Notes on an antibody against a DUF6457 domain-containing protein

The most distinctive residue of this site is an arginine, sitting on a helix with acidic side chains close by. A binder working here meets positive and negative charge within a few residues of each other, with small greasy patches in between. The target is a DUF6457 domain-containing protein from Micrococcales, and the binder is an antibody Fv, a heavy-chain and a light-chain variable domain. The structures and the binding outcomes in these notes all came from a structure prediction model; none was measured.

Target sequence: MGGCPRAGPPPGRGCGTGARRHPGRQQEATMTNLERWVDALASDLDLDPEVVDIGALLDLARDAAHGIERPAAPLTTFVAGYVAGLAAHDGSGRTVQDVLDRTAELALAWTPEPELPGTAAQAETQD

Starting antibody, heavy chain then light chain: VH: QVQLVQSGAEVKKPGSSVKVSCKASGGTSNSPGTSWVRQAPGQGLEWMGGIREFFDLANYAQKFQGRVTITADESTSTAYMELSSLRSEDTAVYYCARRGGRGRSRNALGVWGQGTMVTVSS VL: QSVLTQPPSVSGAPGQRVTISCTGGNSNIGAGNAVHWYQQLPGAAPKLLIYGNTNRASGVPDRFSGSQSGTSASLAITGLQADDEADYYCQSDDKRTSNKFFGGGTQLTVL

Residues are numbered sequentially along each chain, not by an antibody scheme. The arginine is target Arg62, and its acidic neighbors include target Asp59 and Asp63. In the starting model, heavy-chain Asn30 and Ser31 hydrogen-bonded to Arg62, heavy-chain Phe54 lay against Arg62, Ala65 and Arg70, and heavy-chain Arg52 and Arg99 formed salt bridges with Asp59. The light chain sat nearer target Glu35, Asp39 and Asp53. Each candidate below was compared with the reference, meaning the best design so far, which at the outset was the starting antibody.

The first candidate carried the heavy-chain swap Arg52Met, in CDR-H2. The effect of Arg52Met on binding, judged against the reference, was predicted to be a large reduction. Arg52 had hydrogen-bonded to the backbone of target Gly55, packed against Gly55 and Leu58, and paired with Asp59. Met52 could not be placed with confidence. Methionine has no charge to offer Asp59, which probably accounts for part of the loss. The reference stayed as it was.

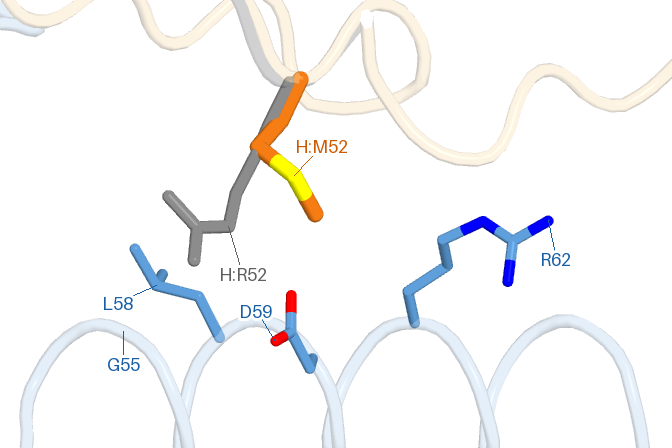
Close-up of heavy-chain Arg52Met laid onto the earlier design's pose, with the old side chain in gray, the new one in orange, and target Gly55, Leu58, Asp59 and Arg62 in blue. Only one of the repeated predictions is pictured each time, with dashes for its possible hydrogen bonds; the discussion ignores those that don't recur across predictions.

The next candidate joined heavy-chain Arg102Tyr, in CDR-H3, to light-chain Thr97Leu, in CDR-L3. The Arg102Tyr/Thr97Leu variant was predicted to engage the target more strongly than the reference did. Arg102 had made no steady contact, while Tyr102 packed against target Ala104, Glu105 and Leu108. Thr97 had touched Glu35; Leu97 kept that contact and added Ile54. The pose also shifted. Both new side chains bring more nonpolar surface, a likely help, but the pair cannot be separated here. This candidate became the reference.

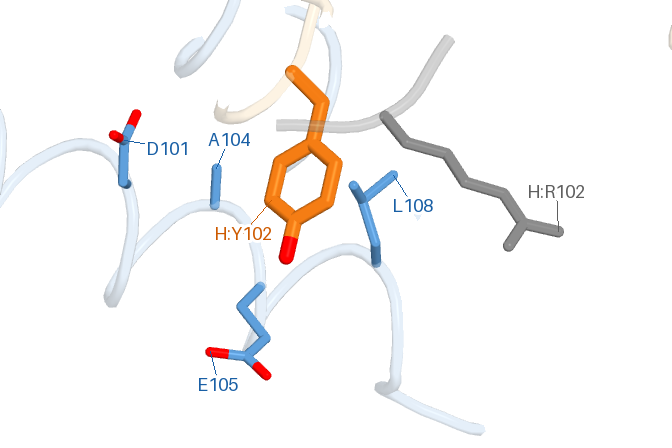
Close-up of heavy-chain Arg102Tyr, with the old binder laid onto the new pose, beside target Asp101, Ala104, Glu105 and Leu108.

Heavy-chain Pro32Ser, in CDR-H1, followed. Against the target, the Pro32Ser variant was predicted to perform on par with the reference. Pro32 had packed against Arg62, whereas Ser32 only grazed Arg62 and Asp59. Neighboring Asn30 also lost its side-chain hydrogen bond to Arg62 and its packing there. Since the ranking hardly moved, those contacts may have been worth little. The reference was kept.

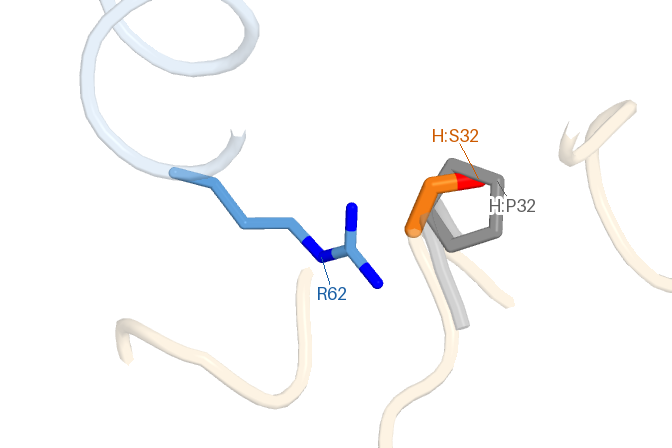
Close-up of heavy-chain Pro32Ser beside target Arg62.

Heavy-chain Asn30Ser came next, also in CDR-H1. The effect of Asn30Ser on binding, judged against the reference, was predicted to be neutral. Asn30 had hydrogen-bonded to Arg62 through its backbone and to Arg62 and His66 through its side chain, and had packed against both. Ser30 kept all the hydrogen bonds and lost the packing. Serine is smaller but still polar, which would explain why so little changed. The reference again stood.

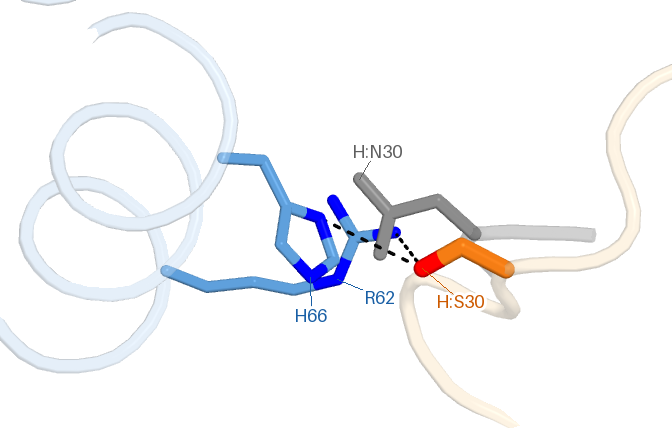
Close-up of heavy-chain Asn30Ser beside target Arg62 and His66.

Heavy-chain Phe55Tyr, in CDR-H2, added a single hydroxyl group. The Phe55Tyr variant was predicted to engage the target more strongly than the reference did. Phe55 had only packed against Leu58. Tyr55 kept that packing and hydrogen-bonded to the backbone of Leu58 and Arg62. Light-chain Arg96 gained a salt bridge with Glu35 and a backbone hydrogen bond with Ile54, while Asn30 lost its side-chain contacts with Arg62 and Tyr102 lost Ala104. An aromatic ring with a polar tip seems to suit this spot. Tyr55 was carried forward in the new reference.

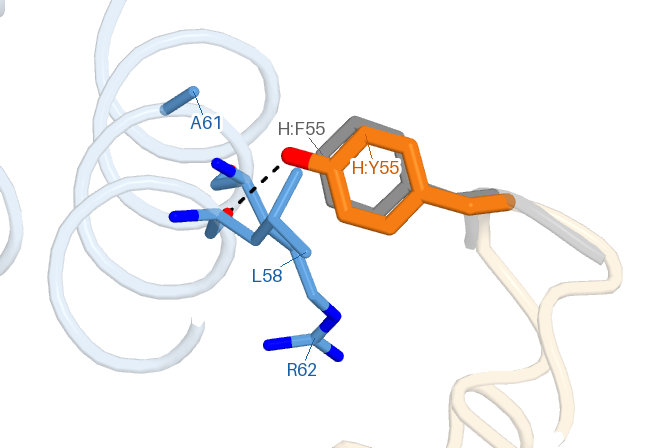
Close-up of heavy-chain Phe55Tyr beside target Leu58, Ala61 and Arg62.

Two CDR-H2 swaps were then combined, heavy-chain Tyr55Val and Leu57Ile. Against the target, the Tyr55Val/Leu57Ile variant was predicted to perform far worse than the reference. Val55 made no steady contact, so both the packing and the hydrogen bonds of Tyr55 were gone. Ile57 packed against target Leu34, which Leu57 had only brushed, and heavy-chain Arg106 gained a hydrogen bond to Gln97. The pose shifted. Valine has neither ring nor polar group, a plausible cause, though the share of Leu57Ile is unknown. The reference did not change.

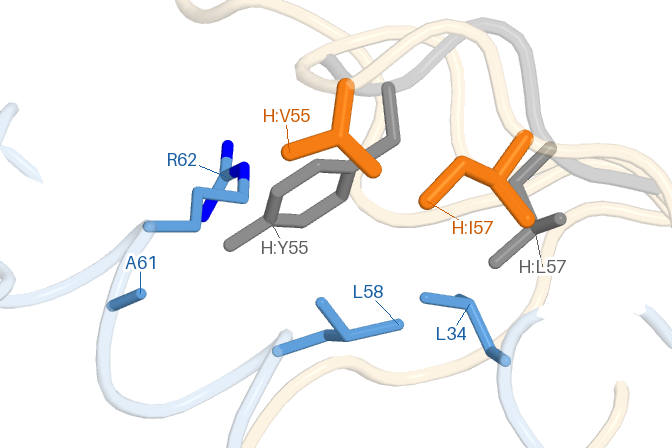
Close-up of heavy-chain Tyr55Val and Leu57Ile beside target Leu34, Leu58, Ala61 and Arg62.

Position 52 was revisited with heavy-chain Arg52Trp. The effect of Arg52Trp on binding, judged against the reference, was predicted to be a reduction. Trp52 still packed against Gly55 and Leu58, reached Met31 as well, and hydrogen-bonded to Asp59, but the salt bridge was lost. The pose shifted, Leu57 moved onto Thr30 and Met31, Pro32 gained a backbone hydrogen bond to Arg62, and light-chain Arg96 lost its pairing with Glu35. Extra packing apparently did not make up for the missing positive charge. The reference was retained.

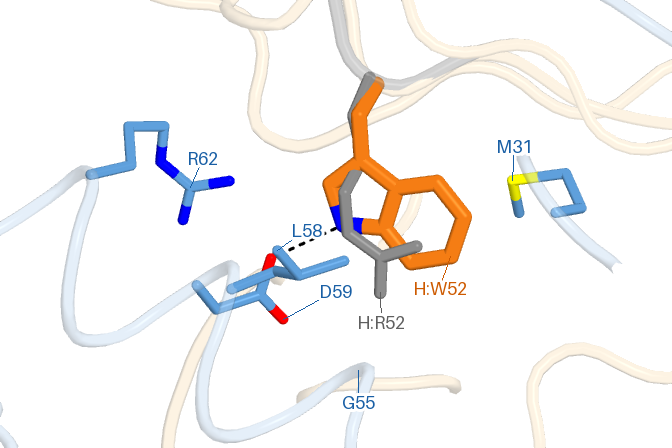
Close-up of heavy-chain Arg52Trp beside target Met31, Gly55, Leu58, Asp59 and Arg62.

The following candidate paired heavy-chain Pro32Ala with Tyr55Gly. The Pro32Ala/Tyr55Gly variant was predicted to engage the target far less strongly than the reference did. Pro32 had made only slight contact with Arg62, while Tyr55 had both packed and hydrogen-bonded. Neither Ala32 nor Gly55 was placed with confidence. Glycine has no side chain to replace what tyrosine supplied, which may explain much of the drop, though the two swaps were not tested apart. The reference remained.

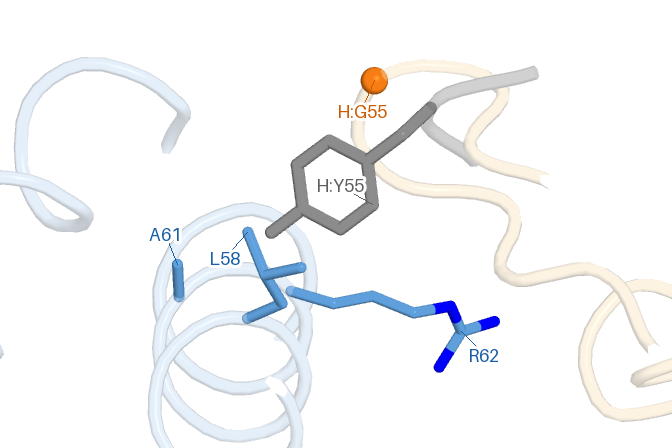
Close-up of heavy-chain Tyr55Gly beside target Leu58, Ala61 and Arg62.

Heavy-chain Tyr55Phe and light-chain Leu97Thr were swapped in together, returning both positions to their starting residues. Against the target, the Tyr55Phe/Leu97Thr variant was predicted to perform worse than the reference. Phe55 packed against Leu58 and Arg62 but had no hydrogen bonds. Thr97 kept Glu35 and lost Thr32 and Ile54. With a shifted pose, heavy-chain Arg106 lost its salt bridge with Asp59, and light-chain Arg96 lost its links to Glu35 and Ile54. The missing hydroxyl on Phe55 is a likely contributor, but not provably the only one. The reference held.

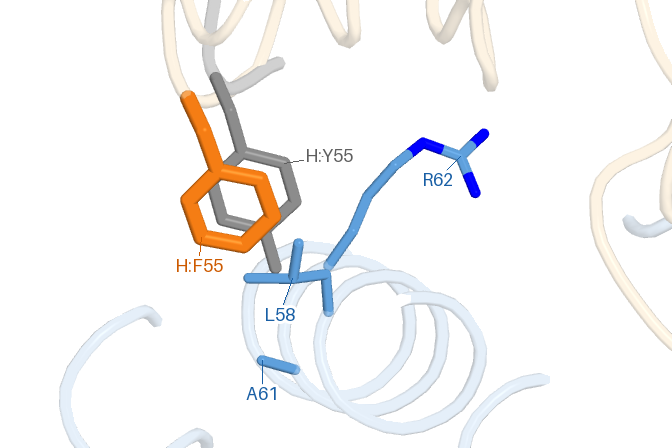
Close-up of heavy-chain Tyr55Phe beside target Leu58, Ala61 and Arg62.

Larger aromatics were placed at two heavy-chain positions, Asn30Tyr and Tyr55Trp. The effect of Asn30Tyr/Tyr55Trp on binding, judged against the reference, was predicted to be a reduction. Tyr30 packed against Arg62 and His66 and hydrogen-bonded to Asp63, where Asn30 had barely made contact. Trp55 packed more widely, reaching Ala61, but kept only the hydrogen bond to the backbone of Leu58. Pro32 and Gly101 gained backbone hydrogen bonds to Arg62, Arg99 came close to that like-charged residue, and Phe54 lost His66. The contacts grew in number overall, so they do not readily explain the result. The reference was unchanged.

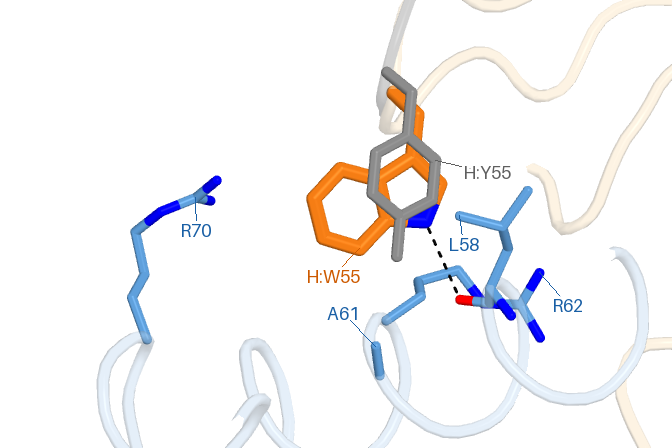
Close-up of heavy-chain Tyr55Trp beside target Leu58, Ala61, Arg62 and Arg70.

Heavy-chain Phe54Asp put an acid in CDR-H2 near two target arginines. The Phe54Asp variant was predicted to engage the target far less strongly than the reference did. Phe54 had packed against Arg62, Ala65, His66 and Arg70. Asp54 did form a salt bridge with Arg62, but lost the other three. The pose shifted, Arg52 lost its packing on Gly55 and Leu58, light-chain Arg96 lost Glu35, and Pro32 settled against Arg62. One new charge pair probably could not replace a broad aromatic surface. The reference was not replaced.

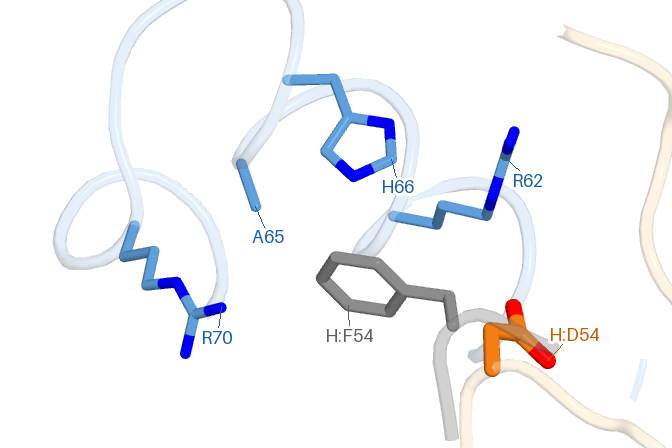
Close-up of heavy-chain Phe54Asp beside target Arg62, Ala65, His66 and Arg70.

Heavy-chain Tyr55Arg was combined with Tyr102Thr. Against the target, the Tyr55Arg/Tyr102Thr variant was predicted to perform far worse than the reference. Tyr55 had its usual packing and hydrogen bonds, and Tyr102 had packed against Leu108. Neither replacement was confidently placed. Both swaps removed an aromatic ring, a plausible common cause, but their separate effects cannot be told. The reference stayed in place.

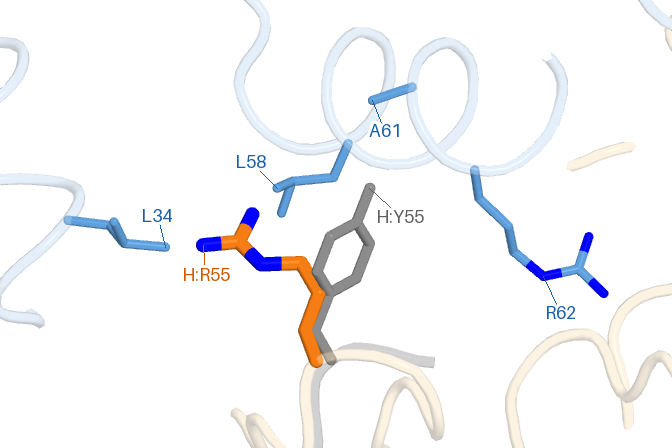
Close-up of heavy-chain Tyr55Arg laid onto the earlier design's pose, beside target Leu34, Leu58, Ala61 and Arg62.

The next pair spanned both chains, heavy-chain Asn30Trp and light-chain Arg96Gln. The effect of Asn30Trp/Arg96Gln on binding, judged against the reference, was predicted to be a reduction. Trp30 packed against Arg62 and His66. Arg96 had formed salt bridges with Glu35 and Asp39 and backbone hydrogen bonds with Ile54 and Gly55; Gln96 only packed against Glu35. Leu97 lost Glu35 too, while Pro32 and Gly101 gained backbone hydrogen bonds to Arg62 and Arg99 came near it. Glutamine is neutral and cannot pair with the acids, a probable part of the loss. The reference persisted.

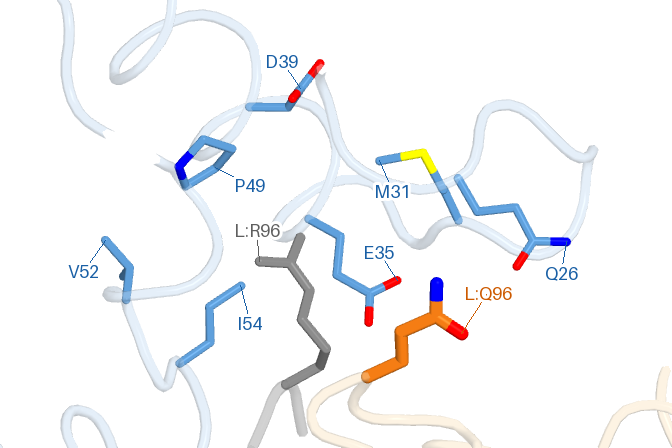
Close-up of light-chain Arg96Gln beside target Gln26, Met31, Glu35, Asp39, Pro49, Val52 and Ile54.

Heavy-chain Pro32Asp returned to CDR-H1. The Pro32Asp variant was predicted to engage the target more strongly than the reference did. Pro32 had hardly met Arg62, whereas Asp32 packed against it and formed a salt bridge, despite lying close to like-charged Asp59. Elsewhere, heavy-chain Arg104 gained salt bridges with Asp98 and Asp101, and Tyr102 gained Glu105, while Phe54 lost Arg70 and Arg106 lost Ala56. Opposite charge facing Arg62 is the simplest explanation. Asp32 was carried into the new reference.

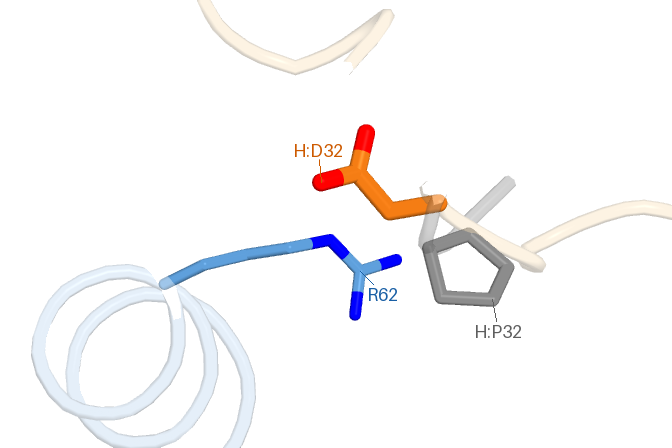
Close-up of heavy-chain Pro32Asp beside target Arg62.

Heavy-chain Asn30Glu tried an acid two residues earlier. Against the target, the Asn30Glu variant was predicted to perform on par with the reference. Asn30 had offered a backbone hydrogen bond to Arg62; Glu30 just skimmed Arg62 and His66, with no salt bridge. Its charge seems to have gone unused. The reference stood.

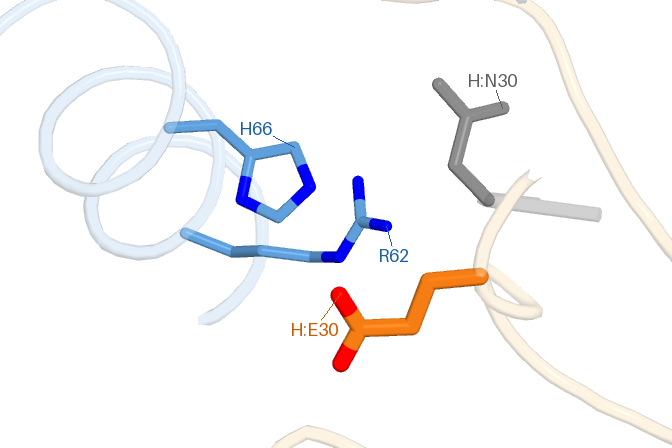
Close-up of heavy-chain Asn30Glu beside target Arg62 and His66.

Heavy-chain Tyr102Trp exchanged one CDR-H3 aromatic for another. The effect of Tyr102Trp on binding, judged against the reference, was predicted to be neutral. Tyr102 had packed against Ala104, Glu105 and Leu108; Trp102 kept the last two and traded Ala104 for Asp101. Phe54 regained Arg70, and Arg104 packed against Gln97. Either ring apparently fills this patch. The reference was left alone.

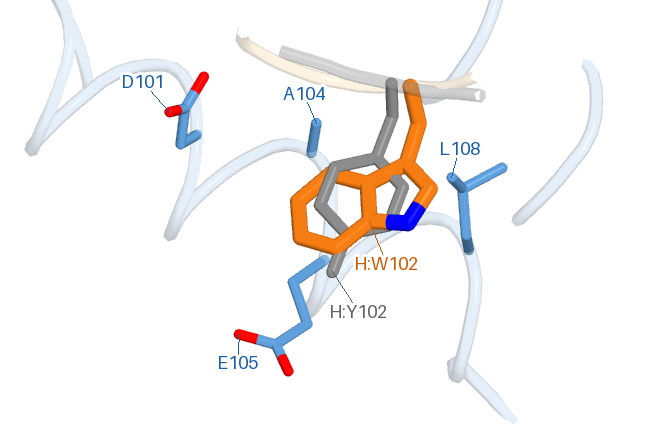
Close-up of heavy-chain Tyr102Trp beside target Asp101, Ala104, Glu105 and Leu108.

The best design overall was therefore the Pro32Asp candidate, which also carried heavy-chain Phe55Tyr and Arg102Tyr and light-chain Thr97Leu. It was predicted to bind far better than the starting antibody, with a confidently modelled interface.

Best design, heavy chain then light chain: VH: QVQLVQSGAEVKKPGSSVKVSCKASGGTSNSDGTSWVRQAPGQGLEWMGGIREFYDLANYAQKFQGRVTITADESTSTAYMELSSLRSEDTAVYYCARRGGYGRSRNALGVWGQGTMVTVSS VL: QSVLTQPPSVSGAPGQRVTISCTGGNSNIGAGNAVHWYQQLPGAAPKLLIYGNTNRASGVPDRFSGSQSGTSASLAITGLQADDEADYYCQSDDKRLSNKFFGGGTQLTVL

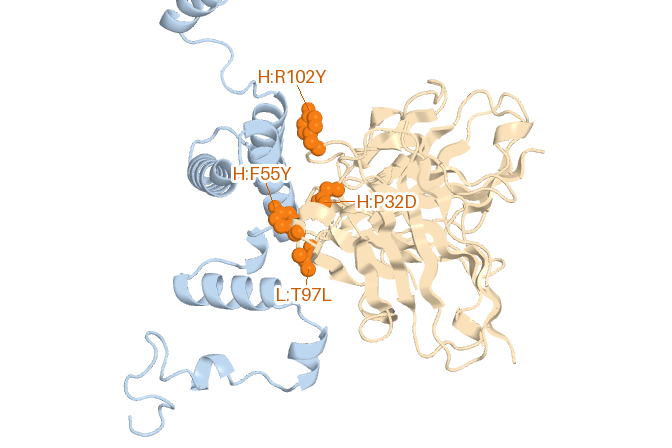
The whole final complex, with the target in pale blue, the binder in pale orange, and the side chains that differ from the start as orange spheres.

What, then, does this target want from a binder? The predictions favor an arginine at heavy-chain 52, facing Asp59; neither a greasy methionine nor a large tryptophan replaced it. They favor a broad aromatic at heavy-chain 54, where an acid cost a great deal even though it paired with Arg62. At heavy-chain 55 they favor tyrosine, which packs on Leu58 and hydrogen-bonds to the backbone of the helix. Phenylalanine was weaker when compared alone, and the other replacements fell short only in combinations. At heavy-chain 32 an acid facing Arg62 is favored, while serine merely matched proline. Heavy-chain 30 tolerated serine and glutamate; the bulky aromatics there came with other swaps, so their own effect is open. Heavy-chain 102 appears to want an aromatic, tyrosine or tryptophan alike, against Glu105 and Leu108. On the light chain, leucine at 97 and arginine at 96, near Ile54 and the acids Glu35 and Asp39, look worth keeping, but both were tested only alongside other swaps. The things to avoid are losing positive charge opposite Asp59, giving up the aromatic surface at 54, and assuming that more contacts mean better predicted binding.